The target, the bacterial molybdenum cofactor biosynthesis protein MoaE: MIIITDQPLEPNILTDAVRDDTDGAVITFEGVTRNHNDGRGVEYLEYEAYRPMADEKLQELIDEIKDRWEIDKVAIAHRIGRVDIGELSLVIAVSAAHRRPAFESTLHFIDRLKQVVPIWKKEYFEGGDVWVGDPDSKRASA

The starting design, a 65-residue minibinder: SIKKLAKEVAEKIKKLKEPGFIEIVFEDPKDAEELASLLQELLGDDVEIEPLKVGNLFIVRVEKR

The two are predicted to dock like this:
Amino acid sequence: MIIITDQPLEPNILTDAVRDDTDGAVITFEGVTRNHNDGRGVEYLEYEAYRPMADEKLQELIDEIKDRWEIDKVAIAHRIGRVDIGELSLVIAVSAAHRRPAFESTLHFIDRLKQVVPIWKKEYFEGGDVWVGDPDSKRASA
Amino acid sequence: SIKKLAKEVAEKIKKLKEPGFIEIVFEDPKDAEELASLLQELLGDDVEIEPLKVGNLFIVRVEKR
Repeated sequence: MIIITDQPLEPNILTDAVRDDTDGAVITFEGVTRNHNDGRGVEYLEYEAYRPMADEKLQELIDEIKDRWEIDKVAIAHRIGRVDIGELSLVIAVSAAHRRPAFESTLHFIDRLKQVVPIWKKEYFEGGDVWVGDPDSKRASA
Repeated sequence: SIKKLAKEVAEKIKKLKEPGFIEIVFEDPKDAEELASLLQELLGDDVEIEPLKVGNLFIVRVEKR
């Protein structure tokens, strides 16, 4: 299950969506907006997504981890637009019979999401500076 | 369950004070249809519910104006 919204994320919606009486583990990860980056005060973030590719890539990652690990259900929510300090930009919930597949698949998903999903952030710093995170920042220079 | 998800999403939408949206993406069209129907029942005319298809994905967009 994938949720895209411009509204605040509520982790319990995802946790409840993946919970089942047959599962002994649920991992919920929260991506929280920090108040600083590189020693500089961050005022807020803004997220953009290239759709529908973002949706397709998220689903491909869900399919990938379900194929590689013994897990039951996966839910992810990503907020787009403005995200204030202490608010969530990302929630991932994974259920499984046992804890190790749940932990390992969740970590893999997060790492892959940052590498392949076309969702990027703009960080707005104190003093008016703006930094844009490029999802393809590791591309070779032409 | 889809019923529980519908109640949680509907409650969230009812609390909105400004325009906003939530999109829920499914692989199974039956899940999207069930969610859309339940949300329409729970929210009535206060929202616009738009089913969308993108490739093999089925999206339920819920928007408060």

The site centered on the target's N-terminal strand. The binder's first strand paired with it, Glu23 and Val25 making backbone hydrogen bonds to target Ile4 and Ile2. On one side, the binder's first helix lay over target Met1, Glu10, Ile13 and Asp16. On the other, its sheet met the target helix bearing Asp55, Glu56 and Gln59. All structures and outcomes here came from a prediction model, and no binding was measured.

## Design 1: Leu57Ala

Leu57, on the binder's third strand, rested against target Asp55, Glu56 and Gln59. Its replacement by alanine came out far behind the starting design in the prediction, with no reliable docking arrangement. A methyl group probably could not reach the helix and bury the surface that leucine had covered.

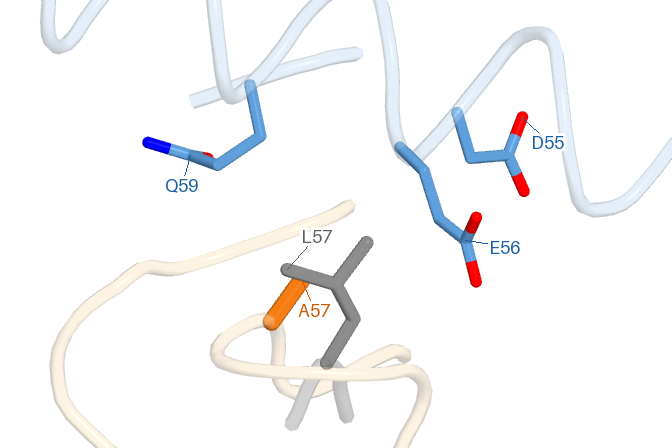
Leu57Ala beside target Asp55, Glu56 and Gln59, with the old side chain gray, the new one orange and target residues blue. Here and below, any dashes link polar atoms that lie close in one sampled model; the text goes by what most predictions agree on, which may be fewer bonds.

## Design 2: Leu16Tyr

Leu16, in the loop after the binder's first helix, touched target Gln7. Tyrosine here was predicted to impair binding severely, and the binder could not be placed with confidence. The rigid ring may have been too bulky for this corner.

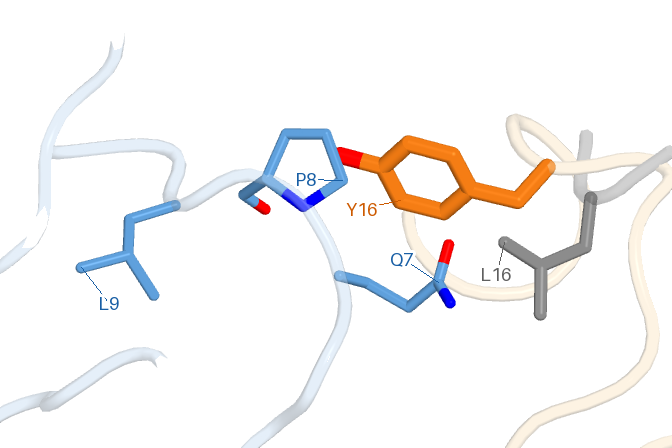
Leu16Tyr laid onto the earlier design's pose, near target Gln7, Pro8 and Leu9.

## Design 3: Leu16Met

The same leucine, against target Gln7, was next changed to methionine. This came out ahead in the prediction and became the best design so far. Gln7 remained the only partner, so the contacts did not explain the gain, though a flexible, unbranched chain may fit where leucine's fork or tyrosine's ring fits less well.

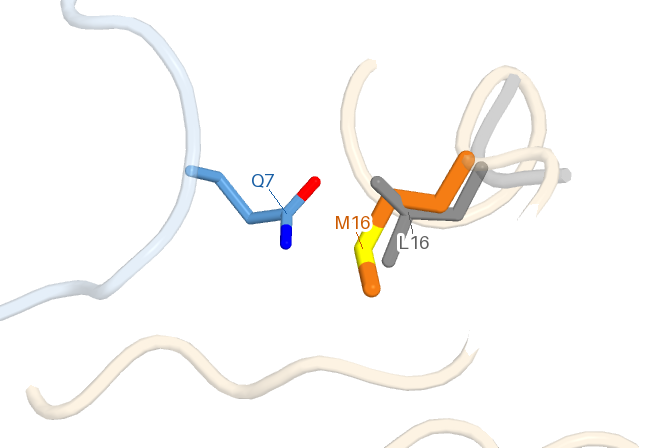
Leu16Met next to target Gln7.

## Design 4: Lys12Trp

From the binder's first helix, Lys12 formed a salt bridge with target Glu10 and a hydrogen bond to the backbone of target Pro8. Tryptophan was predicted to improve binding and was carried forward alongside Met16. It preserved the hydrogen bond while spreading across target Ile3, Thr5, Leu9, Glu10 and Ile13. Binder Lys15 took over the bridge to Glu10, although binder Lys4 lost its bridge to target Asp16. The indole likely suited this spot because it can cover nonpolar surface and still donate a hydrogen bond.

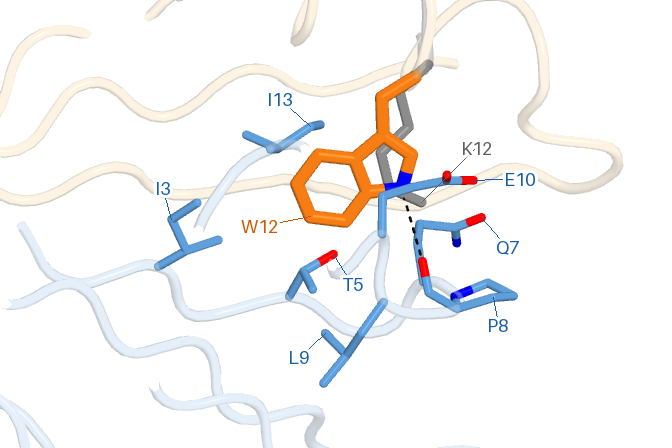
Lys12Trp among target Ile3, Thr5, Pro8, Leu9, Glu10 and Ile13.

## Design 5: Glu23Arg

Besides pairing with target Ile4, binder Glu23 made a salt bridge with target Arg51. Reversing its charge put the design behind the best so far in the prediction. Arginine retained the backbone pairing and found a new bridge to target Asp55, but also sat close to Arg51. That repulsion apparently outweighed the new attraction.

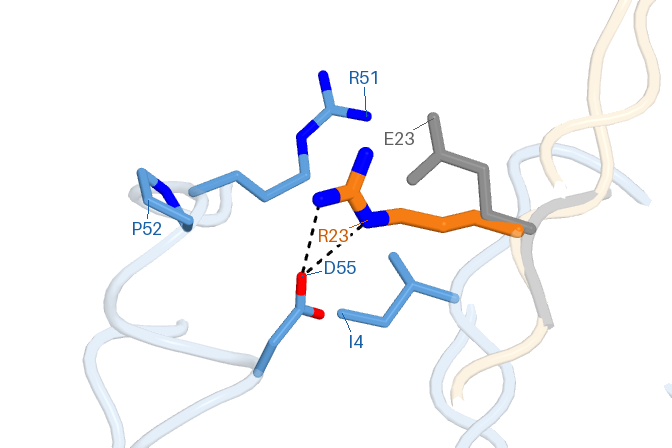
Glu23Arg with target Ile4, Arg51, Pro52 and Asp55.

## Design 6: Ile22Phe and Glu23Arg

This design replaced two neighbors on the binder's first strand: Ile22, which lay against target Thr5, and Glu23, the partner of target Arg51. The pair came out far behind in the prediction. Phe22 touched target Thr5 and Gln7, while Arg23 again sat near Arg51. Since Arg23 alone had cost less, the ring probably added a penalty, perhaps by crowding the paired strands.

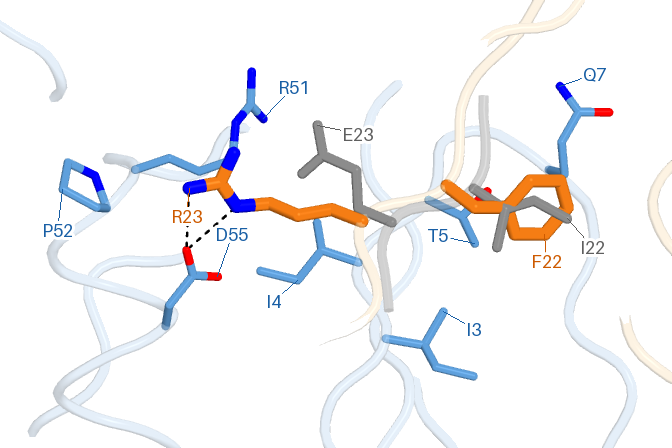
Ile22Phe and Glu23Arg near target Thr5, Gln7, Arg51 and Asp55.

## Design 7: Glu27Gln

Glu27, in a binder loop, hydrogen-bonded to target Gln59 and lay near the like-charged target Asp63. Glutamine left predicted binding essentially unchanged and was not kept. It maintained the hydrogen bond while removing the charge, suggesting that the repulsion had been mild.

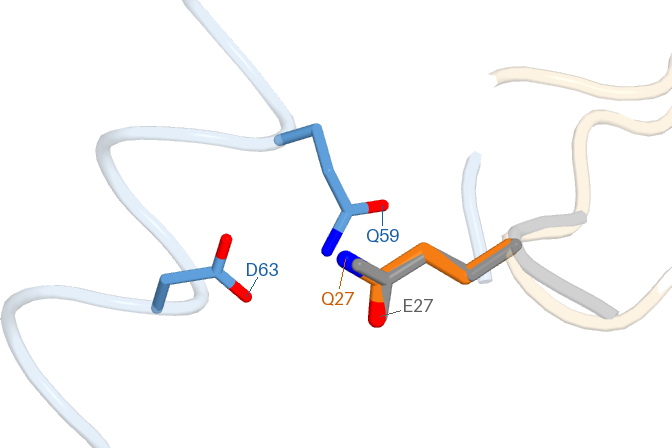
Glu27Gln beside target Gln59 and Asp63.

## Design 8: Lys15Asn and Leu57Ile

Binder Lys15 was bridging to target Glu10, and binder Leu57 covered target Asp55, Glu56 and Gln59. Together, the two replacements were predicted to impair binding. Asn15 had no stable partner, Ile57 no longer reached Gln59, and binder Trp12 lost touch with target Leu9. Either replacement could have been responsible.

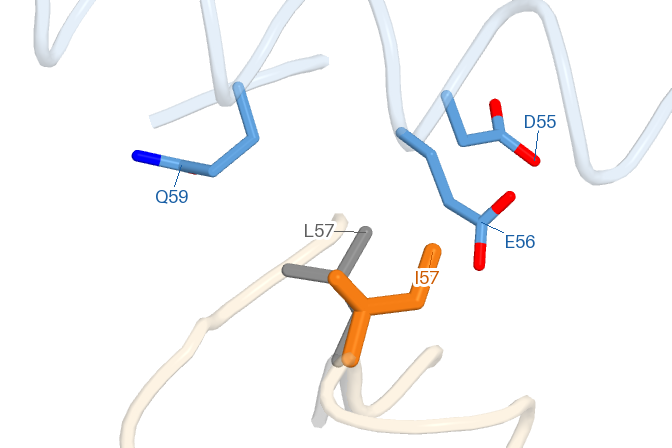
Leu57Ile against target Asp55, Glu56 and Gln59.

## Design 9: Ile22Gln

Here the binder isoleucine resting on target Thr5 became glutamine. The prediction placed this well behind the best design so far. Gln22 only grazed target Ile3, Ile4 and Thr5. Taken with the phenylalanine result, this suggested a need for a compact hydrophobic side chain, whose beta branching may also steady the strand.

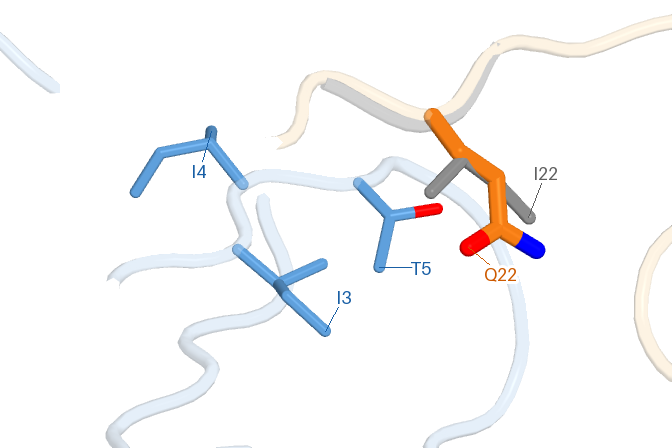
Ile22Gln near target Ile3, Ile4 and Thr5.

## Design 10: Trp12Glu and Val25Pro

Binder Trp12 covered the patch around target Leu9 and Ile13, while binder Val25 paired with and leaned on target Ile2. Replacing both was predicted to impair binding greatly, leaving no dependable model of the complex. Glutamate would bring negative charge near target Glu10, and proline lacks the backbone NH used in strand pairing. Both were plausible causes, but neither was tested alone.

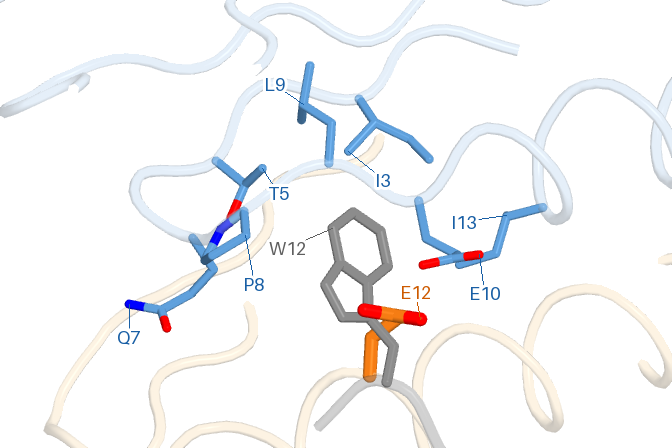
Trp12Glu with target Ile3, Thr5, Pro8, Leu9, Glu10 and Ile13.

## Design 11: Lys15Arg and Val25Thr

The binder residues changed here were Lys15, paired with target Glu10, and Val25, against target Ile2. The design came out level in the prediction, and neither replacement was retained. Arginine kept the salt bridge, and threonine, shaped much like valine, kept the backbone pairing and packing. The similar chemistry probably explained the similar result.

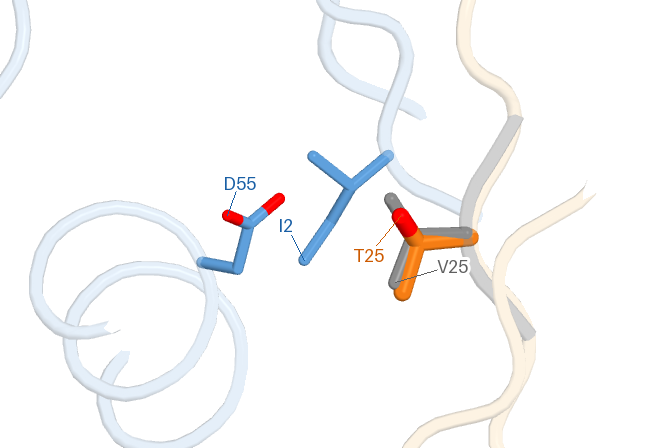
Val25Thr beside target Ile2 and Asp55.

## Design 12: Lys4Gln

Binder Lys4 still touched target Asp16, though without its original salt bridge. Changing it to glutamine made no real difference to predicted binding, so lysine stayed. Gln4 had no persistent partner, implying that this peripheral contact contributed little.

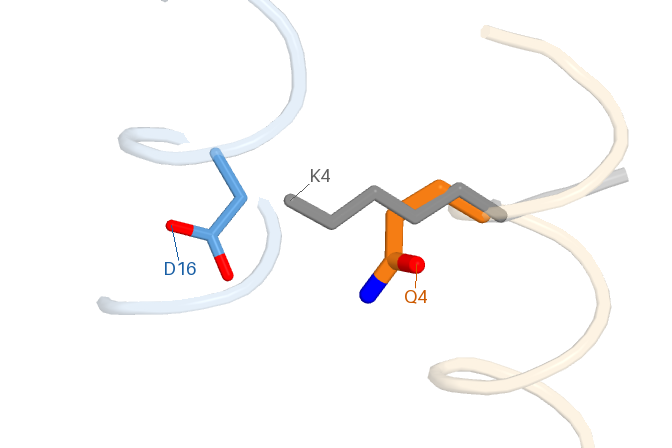
Lys4Gln near target Asp16.

## Design 13: Trp12His

Binder Trp12 lay across target Ile3, Thr5, Leu9, Glu10 and Ile13 and hydrogen-bonded to the Pro8 backbone. With histidine, the design fell behind in the prediction. The smaller ring hydrogen-bonded to both Pro8 and Glu10 but gave up Ile3, Thr5 and Leu9, and binder Lys15 lost its salt bridge. Nonpolar coverage seemed to be worth more than an extra hydrogen bond.

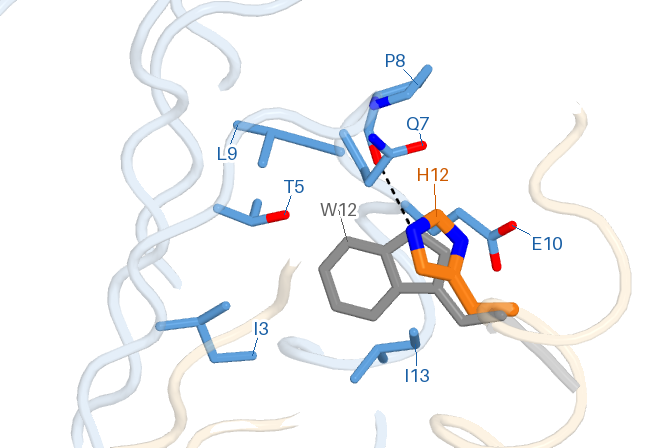
Trp12His among target Ile3, Thr5, Pro8, Leu9, Glu10 and Ile13.

## Design 14: Phe21Lys

Binder Phe21 laid its ring on target Thr5, Asp6 and Ile80, and hydrogen-bonded through its backbone to the first two. Lysine was predicted to bind about equally well and was not adopted. The packing disappeared while the hydrogen bonds survived, so the main chain probably mattered more than the ring.

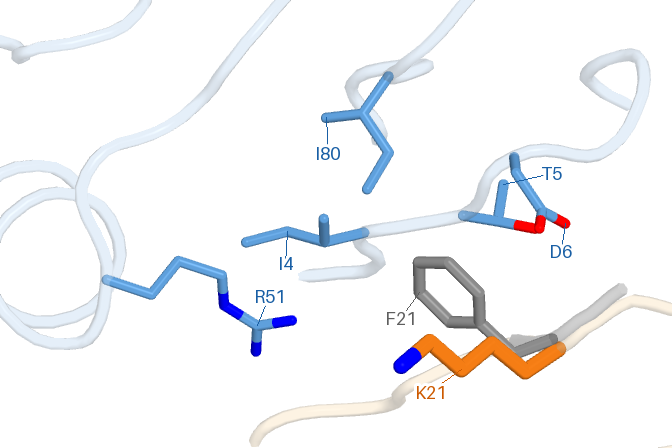
Phe21Lys near target Thr5, Asp6 and Ile80.

## Design 15: Pro19Val

Pro19, in the loop leading into the binder's first strand, only brushed target Gln7. Valine sent the design far behind in the prediction, and no convincing binding mode emerged. So slight a contact could not account for this. Proline may instead have shaped the loop that positions the strand.

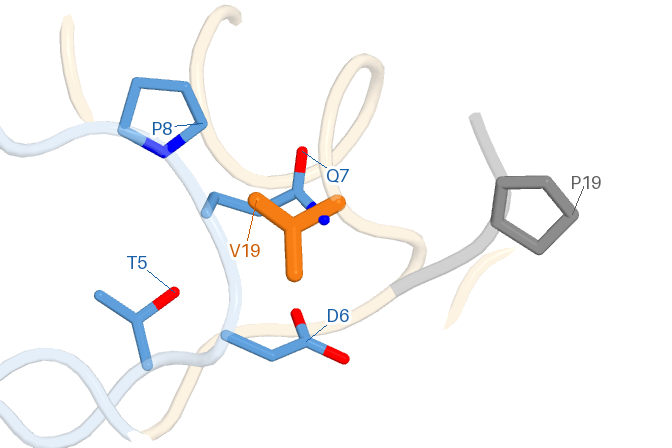
Pro19Val laid onto the earlier design's pose, near target Thr5, Asp6, Gln7 and Pro8.

## Design 16: Val25Ile and Glu27Asp

Binder Val25 sat on target Ile2, and binder Glu27 hydrogen-bonded to target Gln59. This combination was predicted to improve binding, and both replacements were kept. Ile25 held the strand pairing and extended to target Asp55, while Asp27 lost Gln59 and remained near target Asp63. Binder Phe21 and Phe26 also gained contact with target Ile4 and Met1, respectively. Fuller packing along the strand was a plausible reason, but the two replacements were never separated.

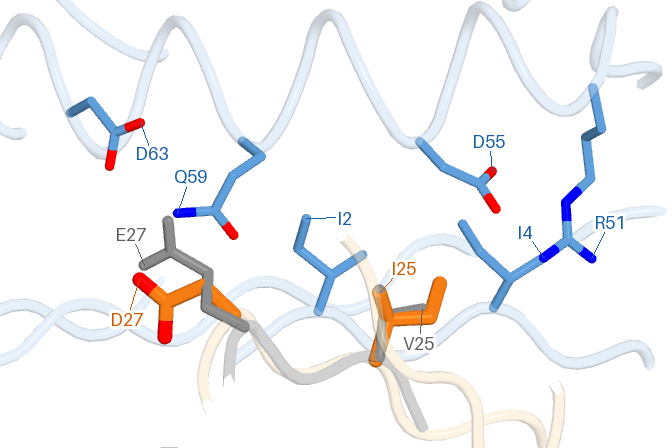
Val25Ile and Glu27Asp with target Ile2, Asp55, Gln59 and Asp63.

That last design was the best overall. Carrying Lys12Trp, Leu16Met, Val25Ile and Glu27Asp, it came out far ahead of the start in the prediction, with a confidently modelled interface.

Its sequence: SIKKLAKEVAEWIKKMKEPGFIEIIFDDPKDAEELASLLQELLGDDVEIEPLKVGNLFIVRVEKR

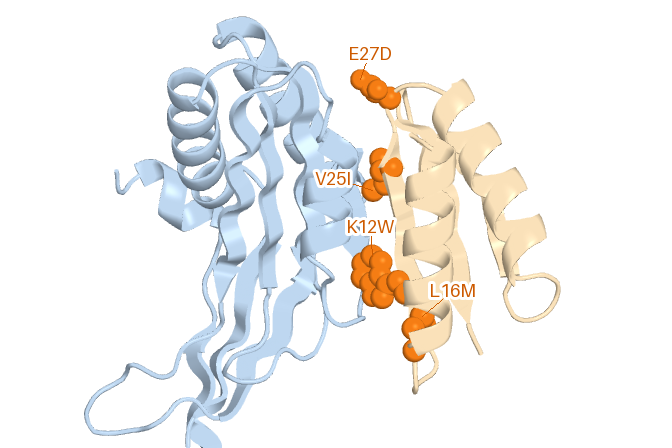
The final complex, with the target pale blue, the binder pale orange and side chains that differ from the start as orange spheres.

The predictions favor a binder that pairs with the target's N-terminal strand through the backbone at positions 21, 23 and 25, with close packing on either side. Along that binder strand, they favor isoleucine at 22, glutamate at 23 facing target Arg51, and a beta-branched residue at 25, where the best design had isoleucine. Elsewhere on the binder, they favor tryptophan at 12 over the patch around target Leu9 and Ile13, flexible methionine at 16, proline at 19, and leucine at 57 to reach the target helix. The side chains at binder positions 4, 21 and 27 appear more forgiving.

The changes to avoid, on these predictions, are a bulky ring at 16 and probably at 22, a polar residue at 22, positive charge at 23, a smaller ring at 12, truncation at 57 and loss of Pro19. Acid at 12 and proline at 25 are also suspect, though they were only tried together.